# Mutational Trials of a Nanobody against a UPF0033 Domain-Containing Protein

The binder covers a mixed surface on its target: the exposed face of a helix, which offers aromatic, aliphatic and lysine side chains, together with a neighbouring strand and the chain's start. The target is a UPF0033 domain-containing protein from Candidatus Bathyarchaeota archaeon, and the binder is a nanobody. Structures and outcomes alike were computed; no affinity was measured.

Target sequence: MSIKFEKIGEGHFLLEILGYTCPYPTLYTVKTLSKLSSGDLLEVVTDSRPSCETIPQTVEKKGYKVLGVTQIGKALWKMTIKI

Starting nanobody sequence: QVQLVESGGGLVQAGDSLRLSCAASGRTSSIVDMAWFRQAPGKEREFVAAIELIFDITYYADSVRGRFTISKDNAKNTVNLRMNSLKSEDTAIYYCAAARKPLLDDDITESQFNYWGQGTQVTVSS

Predicted structure:
């Protein structure tokens, strides 16, 4: 289990959530989004397949835009979210 | 397994300041949040302060807000509690605690914490 948060460019952040089950990847993504500014991009990387559905649904209900969901490895997904 | 060791307790006078430290060792990558609790004689253990290790967000019990400050030292896997304006009612054994799962709100309870230290005594005389 690990959570990593880092700035990867101006207004561009990475949140990596590995080894956690529902609902933690979704909840921690929402918490992270609340710390960021309008116009920022957040990339979320997780190994939780259910979170590939719940994160986009939850963050879009909260008014954020999901720009894409991409599988980047076996059991590894990246989601890009616009604040 | 994570081991937590508190230090910095002692006997002080009302109005004094004191700094407690909690050093974490072992599988420290498995912990995401740390806290201080305290137990006064004849009372249940109560929440004092917590810090999220990733975002540095702090939480305080109402009884200590404005007097106590929780902070972390990234280089040493340590969490500190600076206690200012100490009162006799702050007398207690202070325990360091660590959680494997994120604290999701400010309603912080003992059951959220997986690892506990042995405690350090703080005694405030009037």
């Amino acid at each position: 289990m690990s959570i990593k948060f880092e700035k990867i460019g101006e207004g561009h952040f990475l949140l990596e959530i590995l080894g956690y089950t529902c609902p933690y990847p979704t909840l921690y993504t929402v918490k992270t989004l609340s710390k960021l500014s309008s116009g920022d991009l957040l990339e979320v990387v997780t190994d939780s397949r259910p979170s590939c559905e719940t994160i986009p649904q939850t963050v879009e209900k909260k008014g954020y835009k999901v720009l894409g969901v991409t599988q980047i490895g076996k059991a590894l997904w990246k989601m890009t979210i616009k604040i | 397994q994570v081991q937590l060791v508190e230090s910095g307790g002692g006997l002080v006078q009302a109005g004094d300041s004191l700094r407690l430290s909690c050093a974490a060792s072992g599988r420290t990558s498995s912990i995401v949040d740390m806290a201080w609790f305290r137990q006064a004689p004849g009372k249940e253990r109560e929440f004092v302060a917590a810090i999220e290790l990733i975002f540095d967000i702090t939480y305080y019990a109402d009884s200590v807000r404005g007097r106590f400050t929780i902070s972390k030292d990234n280089a040493k896997n340590t969490v500190n509690l600076r206690m200012n304006s100490l009162k006799s009612e702050d007398t207690a054994i202070y325990y360091c605690a660590a959680a494997r799962k994120p604290l999701l709100d400010d309603d912080i309870t003992e059951s959220q914490f997986n690892y506990w230290g042995q405690g350090t005594q703080v005694t405030v005389s009037s």

Residues are numbered sequentially along each chain. On the target, Met1, Ile3 and Phe5 lie beside the helical residues Tyr24, Leu27, Tyr28, Lys31, Thr32 and Lys35, with Tyr20 in a nearby loop. In the starting model, CDR2 of the nanobody supplied Glu52, salt-bridged to target Lys31, and the hydrophobic residues Ile54, Phe55 and Ile57. CDR3 supplied a run from Arg100 to Leu104, and CDR1 placed Val32 against target Ile3. Each trial changed the best design so far, here called the parent, and a mutation was carried forward only if it was predicted to improve on that parent.

## 1. Trial 1: p.Lys101Trp

In terms of predicted binding, p.Lys101Trp in CDR3 was neither a clear gain nor a clear loss relative to the parent. Lys101 had lain against target Tyr24. The modelled tryptophan kept that contact and also reached Met1 and Tyr20. The broader aromatic surface fitted the site, but the added contacts brought no predicted advantage, and the model does not show why.

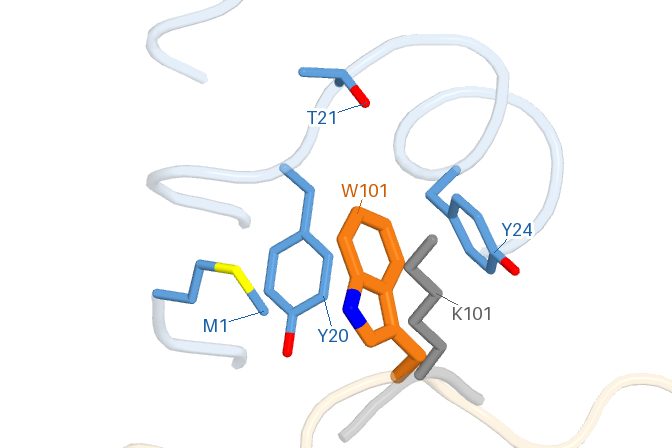
Close-up of p.Lys101Trp, with the old side chain in gray, the new one in orange, and target residues Met1, Tyr20, Thr21 and Tyr24 in blue. Each close-up shows one of several predicted models, with close polar atoms joined by dashes; the text follows the consensus of the predictions, so the two can differ.

## 2. Trial 2: p.Leu103Val

What p.Leu103Val did, basically, was reduce predicted binding. In the parent, the backbone of Leu103, in CDR3, hydrogen-bonded to target Lys31. With valine, the modelling settled on no reliable placement, so the new contacts cannot be read. Valine is also hydrophobic but smaller, and the loss of bulk may have mattered.

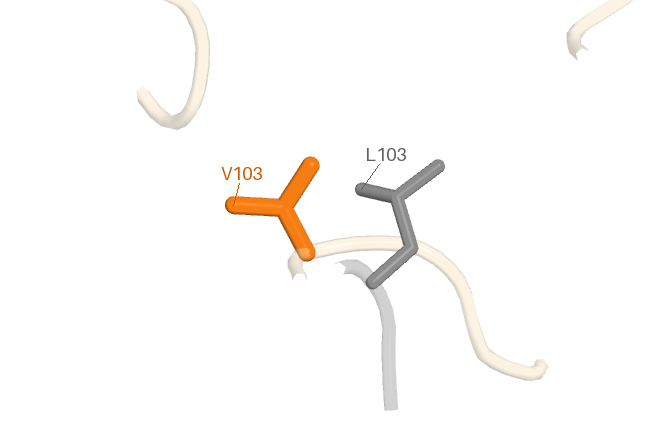
Close-up of p.Leu103Val, with the variant laid onto the earlier design's pose and no target residue close enough to be drawn.

## 3. Trial 3: p.Ile57Asp/p.Arg100Gly

Once p.Ile57Asp/p.Arg100Gly was introduced, the interaction between binder and target was predicted to strengthen, and the double mutant became the parent. In CDR2, Ile57 had rested on target Lys35; Asp57 instead formed salt bridges with Lys31 and Lys35. In CDR3, Arg100 lost its side-chain contact with Met1, while the backbone hydrogen bond to Tyr20 remained at Gly100. An acidic group facing two lysines is a plausible source of the gain, but the paired trial could not separate the two contributions.

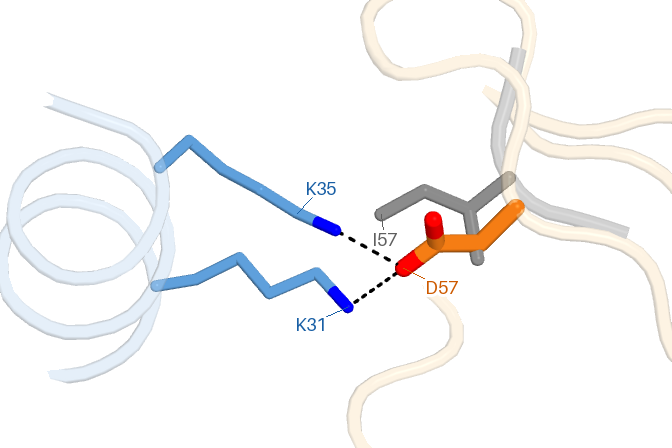
Close-up of p.Ile57Asp, showing target residues Lys31 and Lys35.

## 4. Trial 4: p.Ile54Val/p.Tyr59Glu

The mutation p.Ile54Val/p.Tyr59Glu, both parts in CDR2, probably impaired binding, according to the prediction. Ile54 had packed against target Ile3, Phe5 and Tyr28, whereas Tyr59 had made only glancing contact with Lys31. No dependable pose emerged for the double mutant. The smaller valine may have filled the hydrophobic pocket less well, but the glutamate changed at the same time, so neither can be singled out.

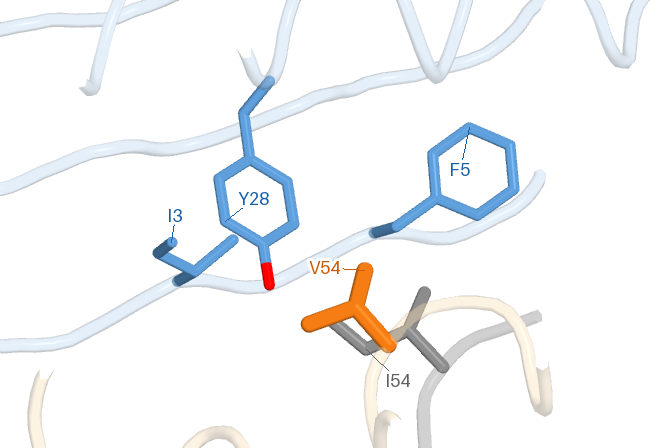
Close-up of p.Ile54Val, showing target residues Ile3, Phe5 and Tyr28.

## 5. Trial 5: p.Phe55Ile

In terms of predicted binding, p.Phe55Ile was a step backward from the parent. Phe55, in CDR2, had covered target Phe5, Tyr28, Lys31, Thr32 and Lys35. The isoleucine variant gave no trustworthy pose in which to look for those contacts. Isoleucine keeps the hydrophobic character but not the flat aromatic ring, which suggests that the ring suited this surface of aromatic and lysine side chains.

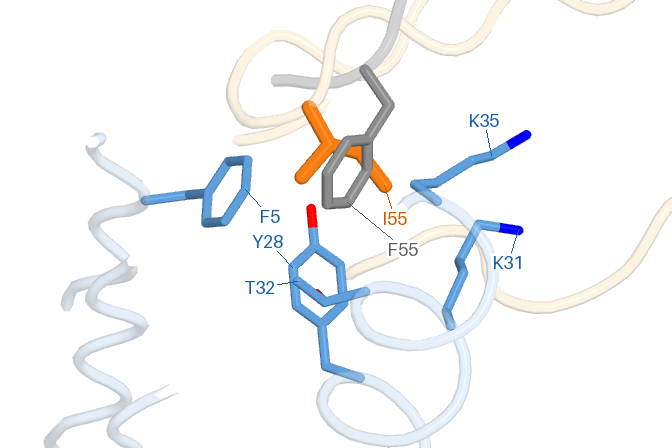
Close-up of p.Phe55Ile, showing target residues Phe5, Tyr28, Lys31, Thr32 and Lys35.

## 6. Trial 6: p.Pro102Gly

What p.Pro102Gly did, basically, was boost predicted binding by a large margin, and Gly102 joined the parent. In CDR3, Pro102 had packed on target Ile3, Tyr24 and Tyr28. Gly102 gave up that packing, but its backbone hydrogen-bonded to Tyr28. Elsewhere, the backbone of Phe55 gained a hydrogen bond to Lys35 and Leu103 packed on Lys31, while Val32 and Ile54 lost some hydrophobic contacts. Removing the side chain may have let the loops settle into a more favourable arrangement.

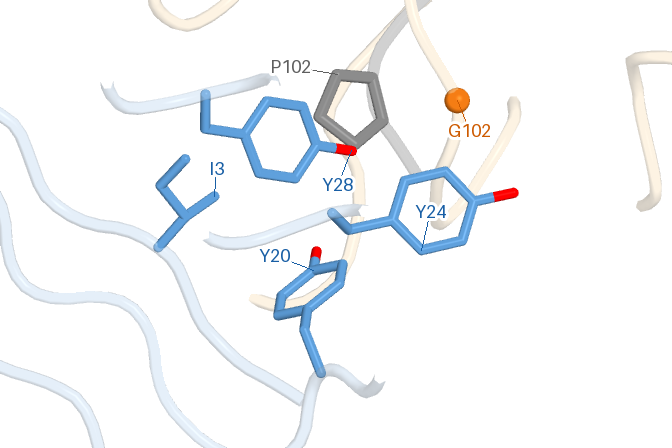
Close-up of p.Pro102Gly, showing target residues Ile3, Tyr20, Tyr24 and Tyr28.

## 7. Trial 7: p.Phe55Gln/p.Leu103Asp

Once p.Phe55Gln/p.Leu103Asp was introduced, the interaction between binder and target was predicted to weaken greatly. Phe55 had packed on target Tyr28, Lys31 and Thr32, with its backbone bonded to Lys35, and Leu103 had packed on Tyr28 and Lys31. The model offered no firm pose for the variant. Two hydrophobic side chains were replaced by polar ones, a likely cost at this interface, although their effects cannot be told apart.

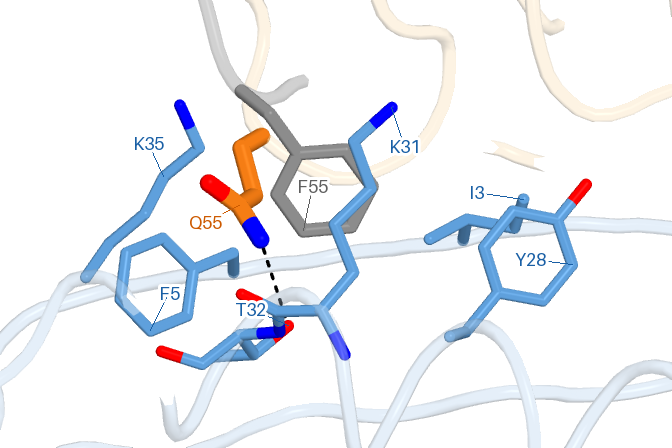
Close-up of p.Phe55Gln, showing target residues Ile3, Phe5, Tyr28, Lys31, Thr32 and Lys35.

## 8. Trial 8: p.Gly102Leu

The mutation p.Gly102Leu probably impaired binding, and the predicted loss was large. Leu102 kept the backbone hydrogen bond to target Tyr28 and added side-chain packing on the same residue. Val32 also regained Ile3, and Leu104 regained Leu27. Against this, Phe55 lost its packing on Tyr28 and its backbone bond to Lys35, and Lys101 lost Tyr20. The added bulk may have displaced neighbouring contacts that mattered more than those it created.

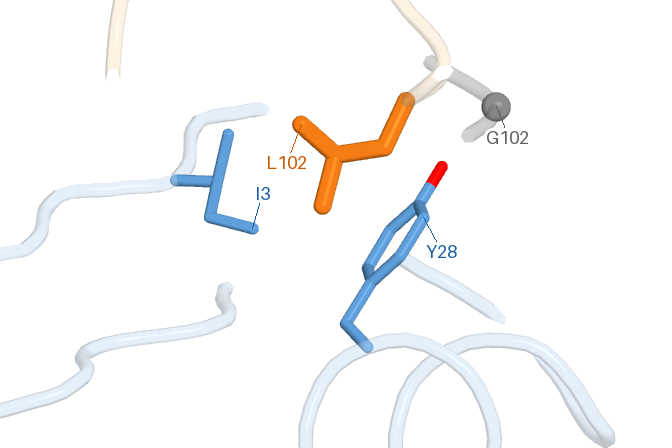
Close-up of p.Gly102Leu, with the old binder laid onto the new pose and target residues Ile3 and Tyr28 shown.

## 9. Trial 9: p.Asp57Ile

In terms of predicted binding, p.Asp57Ile was a large step backward from the parent. It restored the starting residue at this CDR2 position, this time without any accompanying change. Asp57 had been salt-bridged to target Lys31 and Lys35, and the isoleucine variant reached no settled pose. An uncharged side chain cannot form those salt bridges, which probably explains much of the loss and supports a real contribution from Asp57 in this parent.

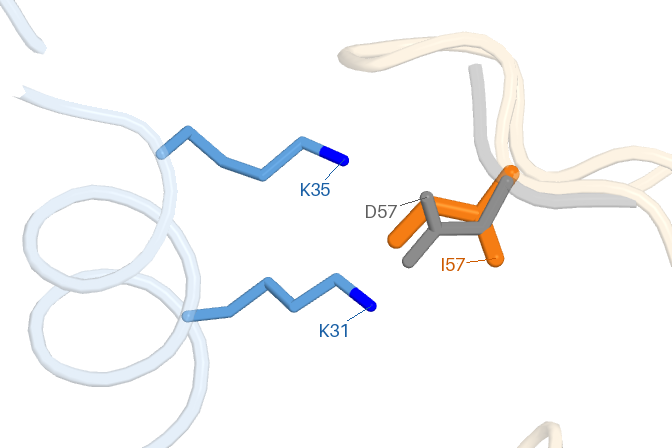
Close-up of p.Asp57Ile, with the variant laid onto the earlier design's pose and target residues Lys31 and Lys35 shown.

## 10. Trial 10: p.Gly100Val/p.Asp107Tyr

What p.Gly100Val/p.Asp107Tyr did, basically, was leave predicted binding about as it was. Both positions are in CDR3. Val100 kept the backbone hydrogen bond to target Tyr20 and added packing on Met1, while Lys101 lost its packing on Tyr20. Residue 107 had no steady target contact before or after the change. The small gain and small loss at the interface may have offset each other.

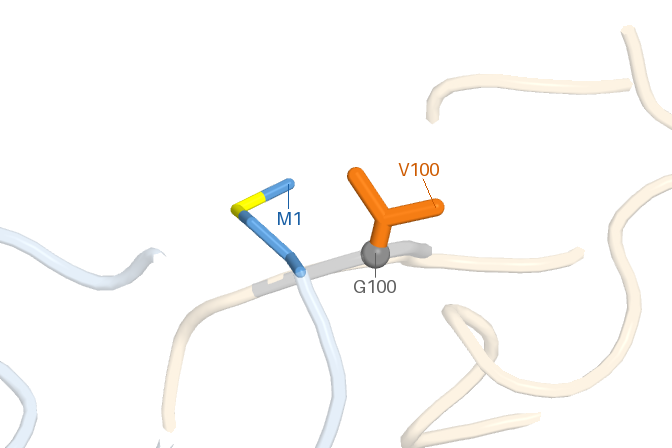
Close-up of p.Gly100Val, showing target residue Met1.

## 11. Trial 11: p.Gly102Trp

Once p.Gly102Trp was introduced, the interaction between binder and target was predicted to weaken greatly. Trp102 packed on target Ile3, Tyr28 and Lys31 and retained the backbone hydrogen bond to Tyr28. Phe55, however, gave up its packing on Tyr28 and Lys31 and its backbone bond to Lys35, shifting towards Phe5. As with leucine, a large side chain here seems to have gained contacts of its own at the expense of Phe55.

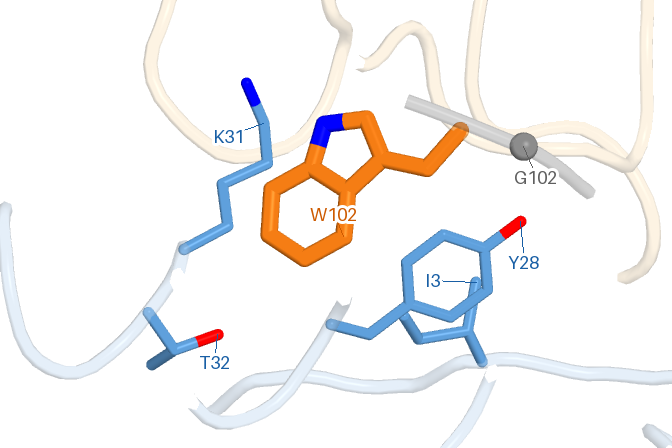
Close-up of p.Gly102Trp, with the old binder laid onto the new pose and target residues Ile3, Tyr28, Lys31 and Thr32 shown.

## 12. Trial 12: p.Gly100Ala

The mutation p.Gly100Ala probably made little difference to binding, according to the prediction. Ala100 preserved the one contact listed for Gly100, the backbone hydrogen bond to target Tyr20. Because alanine adds only a methyl group, the similar result is unsurprising.

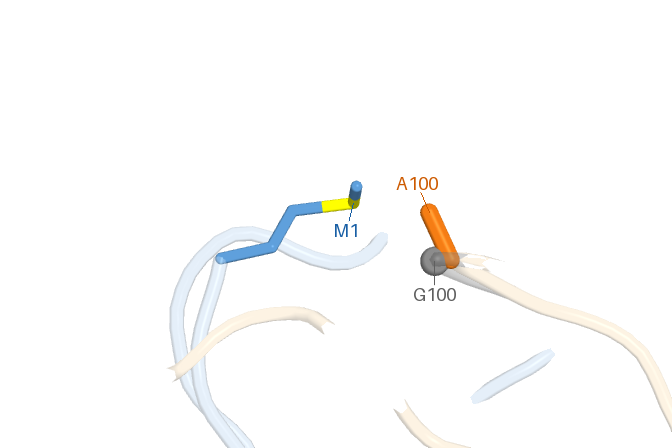
Close-up of p.Gly100Ala, showing target residue Met1.

## 13. Trial 13: p.Ser30Phe

In terms of predicted binding, p.Ser30Phe was a step backward from the parent. Ser30, in CDR1, had packed on target Met1. Phe30 maintained that contact and gained a backbone hydrogen bond to Tyr20. These contacts alone would not suggest a loss, and they leave the result unexplained.

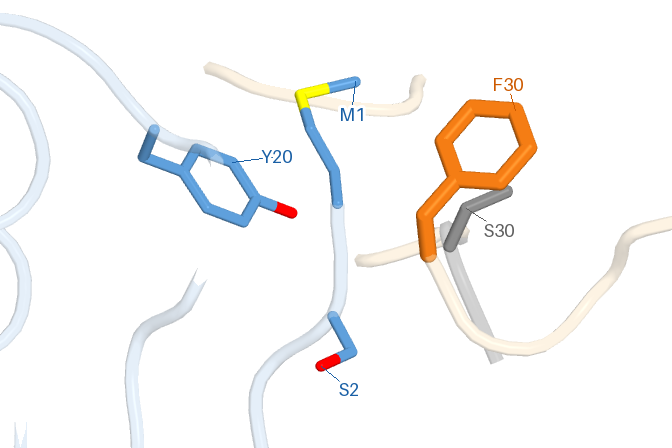
Close-up of p.Ser30Phe, showing target residues Met1, Ser2 and Tyr20.

## 14. Trial 14: p.Val32Gln

What p.Val32Gln did, basically, was reduce predicted binding by a large margin. Val32, in CDR1, had made only light contact with target Ile3, Tyr20 and Tyr28. Gln32 packed on Ile3 and hydrogen-bonded to Tyr20, but Lys101 lost its packing on Tyr20. Placing a polar side chain in a largely hydrophobic setting may have cost more than the new bond returned.

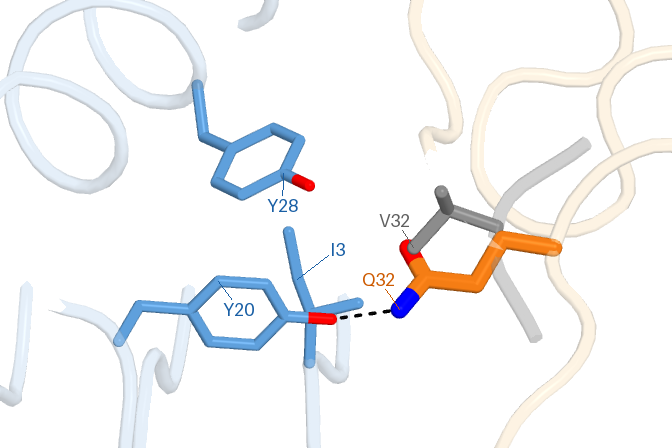
Close-up of p.Val32Gln, showing target residues Ile3, Tyr20 and Tyr28.

## 15. Trial 15: p.Lys101Phe/p.Gly102Pro

Once p.Lys101Phe/p.Gly102Pro was introduced, the interaction between binder and target was predicted to weaken. Phe101 kept target Tyr20 and Tyr24 and added Met1. Pro102 recovered packing on Ile3, Tyr24 and Tyr28 but lost the backbone bond to Tyr28. Phe55 also lost its backbone bond to Lys35, and Asp57 and Leu103 lost contacts with Lys31. The return of proline is a plausible cause, given the earlier exchange at 102, but this pair does not isolate it.

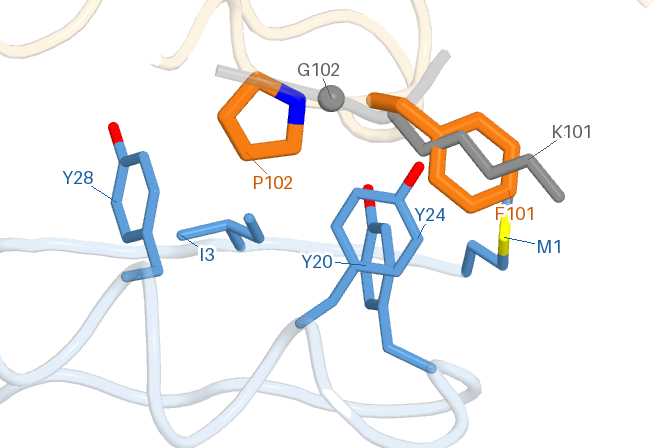
Close-up of p.Lys101Phe/p.Gly102Pro, showing target residues Met1, Ile3, Tyr20, Tyr24 and Tyr28.

## 16. Trial 16: p.Phe55Trp

The mutation p.Phe55Trp probably improved binding, according to the prediction, and it was carried forward. Phe55 had packed on target Tyr28, Lys31 and Thr32, with a backbone hydrogen bond to Lys35. Trp55 packed on Ile3, Phe5, Tyr28, Lys31 and Lys35 and hydrogen-bonded to Thr32, while Ile54 regained Phe5. The larger aromatic surface probably accounts for the wider coverage.

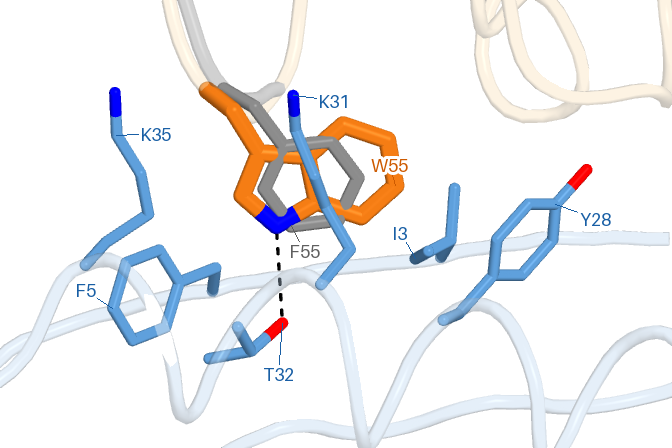
Close-up of p.Phe55Trp, showing target residues Ile3, Phe5, Tyr28, Lys31, Thr32 and Lys35.

## Final design

The best design overall was the product of the last trial. It carried p.Phe55Trp/p.Ile57Asp/p.Arg100Gly/p.Pro102Gly and was predicted to bind far better than the starting nanobody, with a confidently modelled interface.

Final nanobody sequence: QVQLVESGGGLVQAGDSLRLSCAASGRTSSIVDMAWFRQAPGKEREFVAAIELIWDDTYYADSVRGRFTISKDNAKNTVNLRMNSLKSEDTAIYYCAAAGKGLLDDDITESQFNYWGQGTQVTVSS

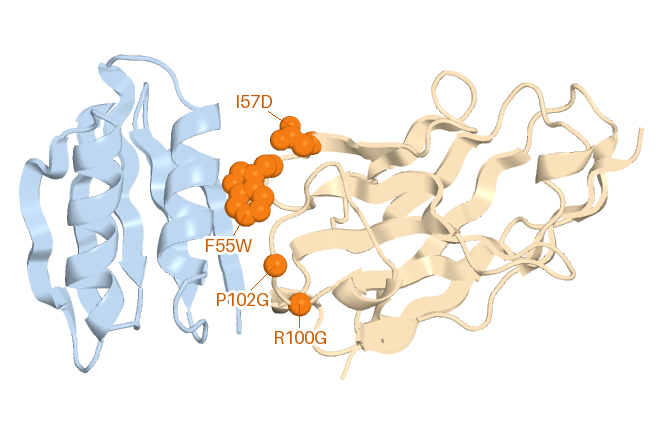
The whole final complex, with the target in pale blue, the binder in pale orange, and the side chains that differ from the start as orange spheres.

## What this target wants from a binder

The predictions favor a CDR2 that combines a broad aromatic side chain with acidic ones. At binder position 55, tryptophan was preferred to phenylalanine, and isoleucine fared worse than phenylalanine; glutamine also did poorly, though only alongside another mutation. At position 57, aspartate suits target Lys31 and Lys35, and reverting it alone was costly. Glu52, never varied, kept its salt bridge to Lys31 in the final model.

In CDR3, the predictions favor glycine at position 102. Leucine and tryptophan were much worse despite added contacts, and proline was worse both in the direct exchange and when it returned with a second mutation. Position 103 favors leucine over valine, while aspartate there was tested only in a pair. Position 100 tolerates glycine or alanine, and apparently valine, as long as its backbone still meets Tyr20. Lys101 gained nothing from tryptophan.

In CDR1, valine at 32 and serine at 30 were preferred to the alternatives tried. Ile54 is best kept, although its replacement was never tested alone. What to avoid, on these predictions, is bulk at 102, loss of the acid at 57, and loss of the aromatic ring at 55. A longer list of contacts did not by itself mean stronger predicted binding.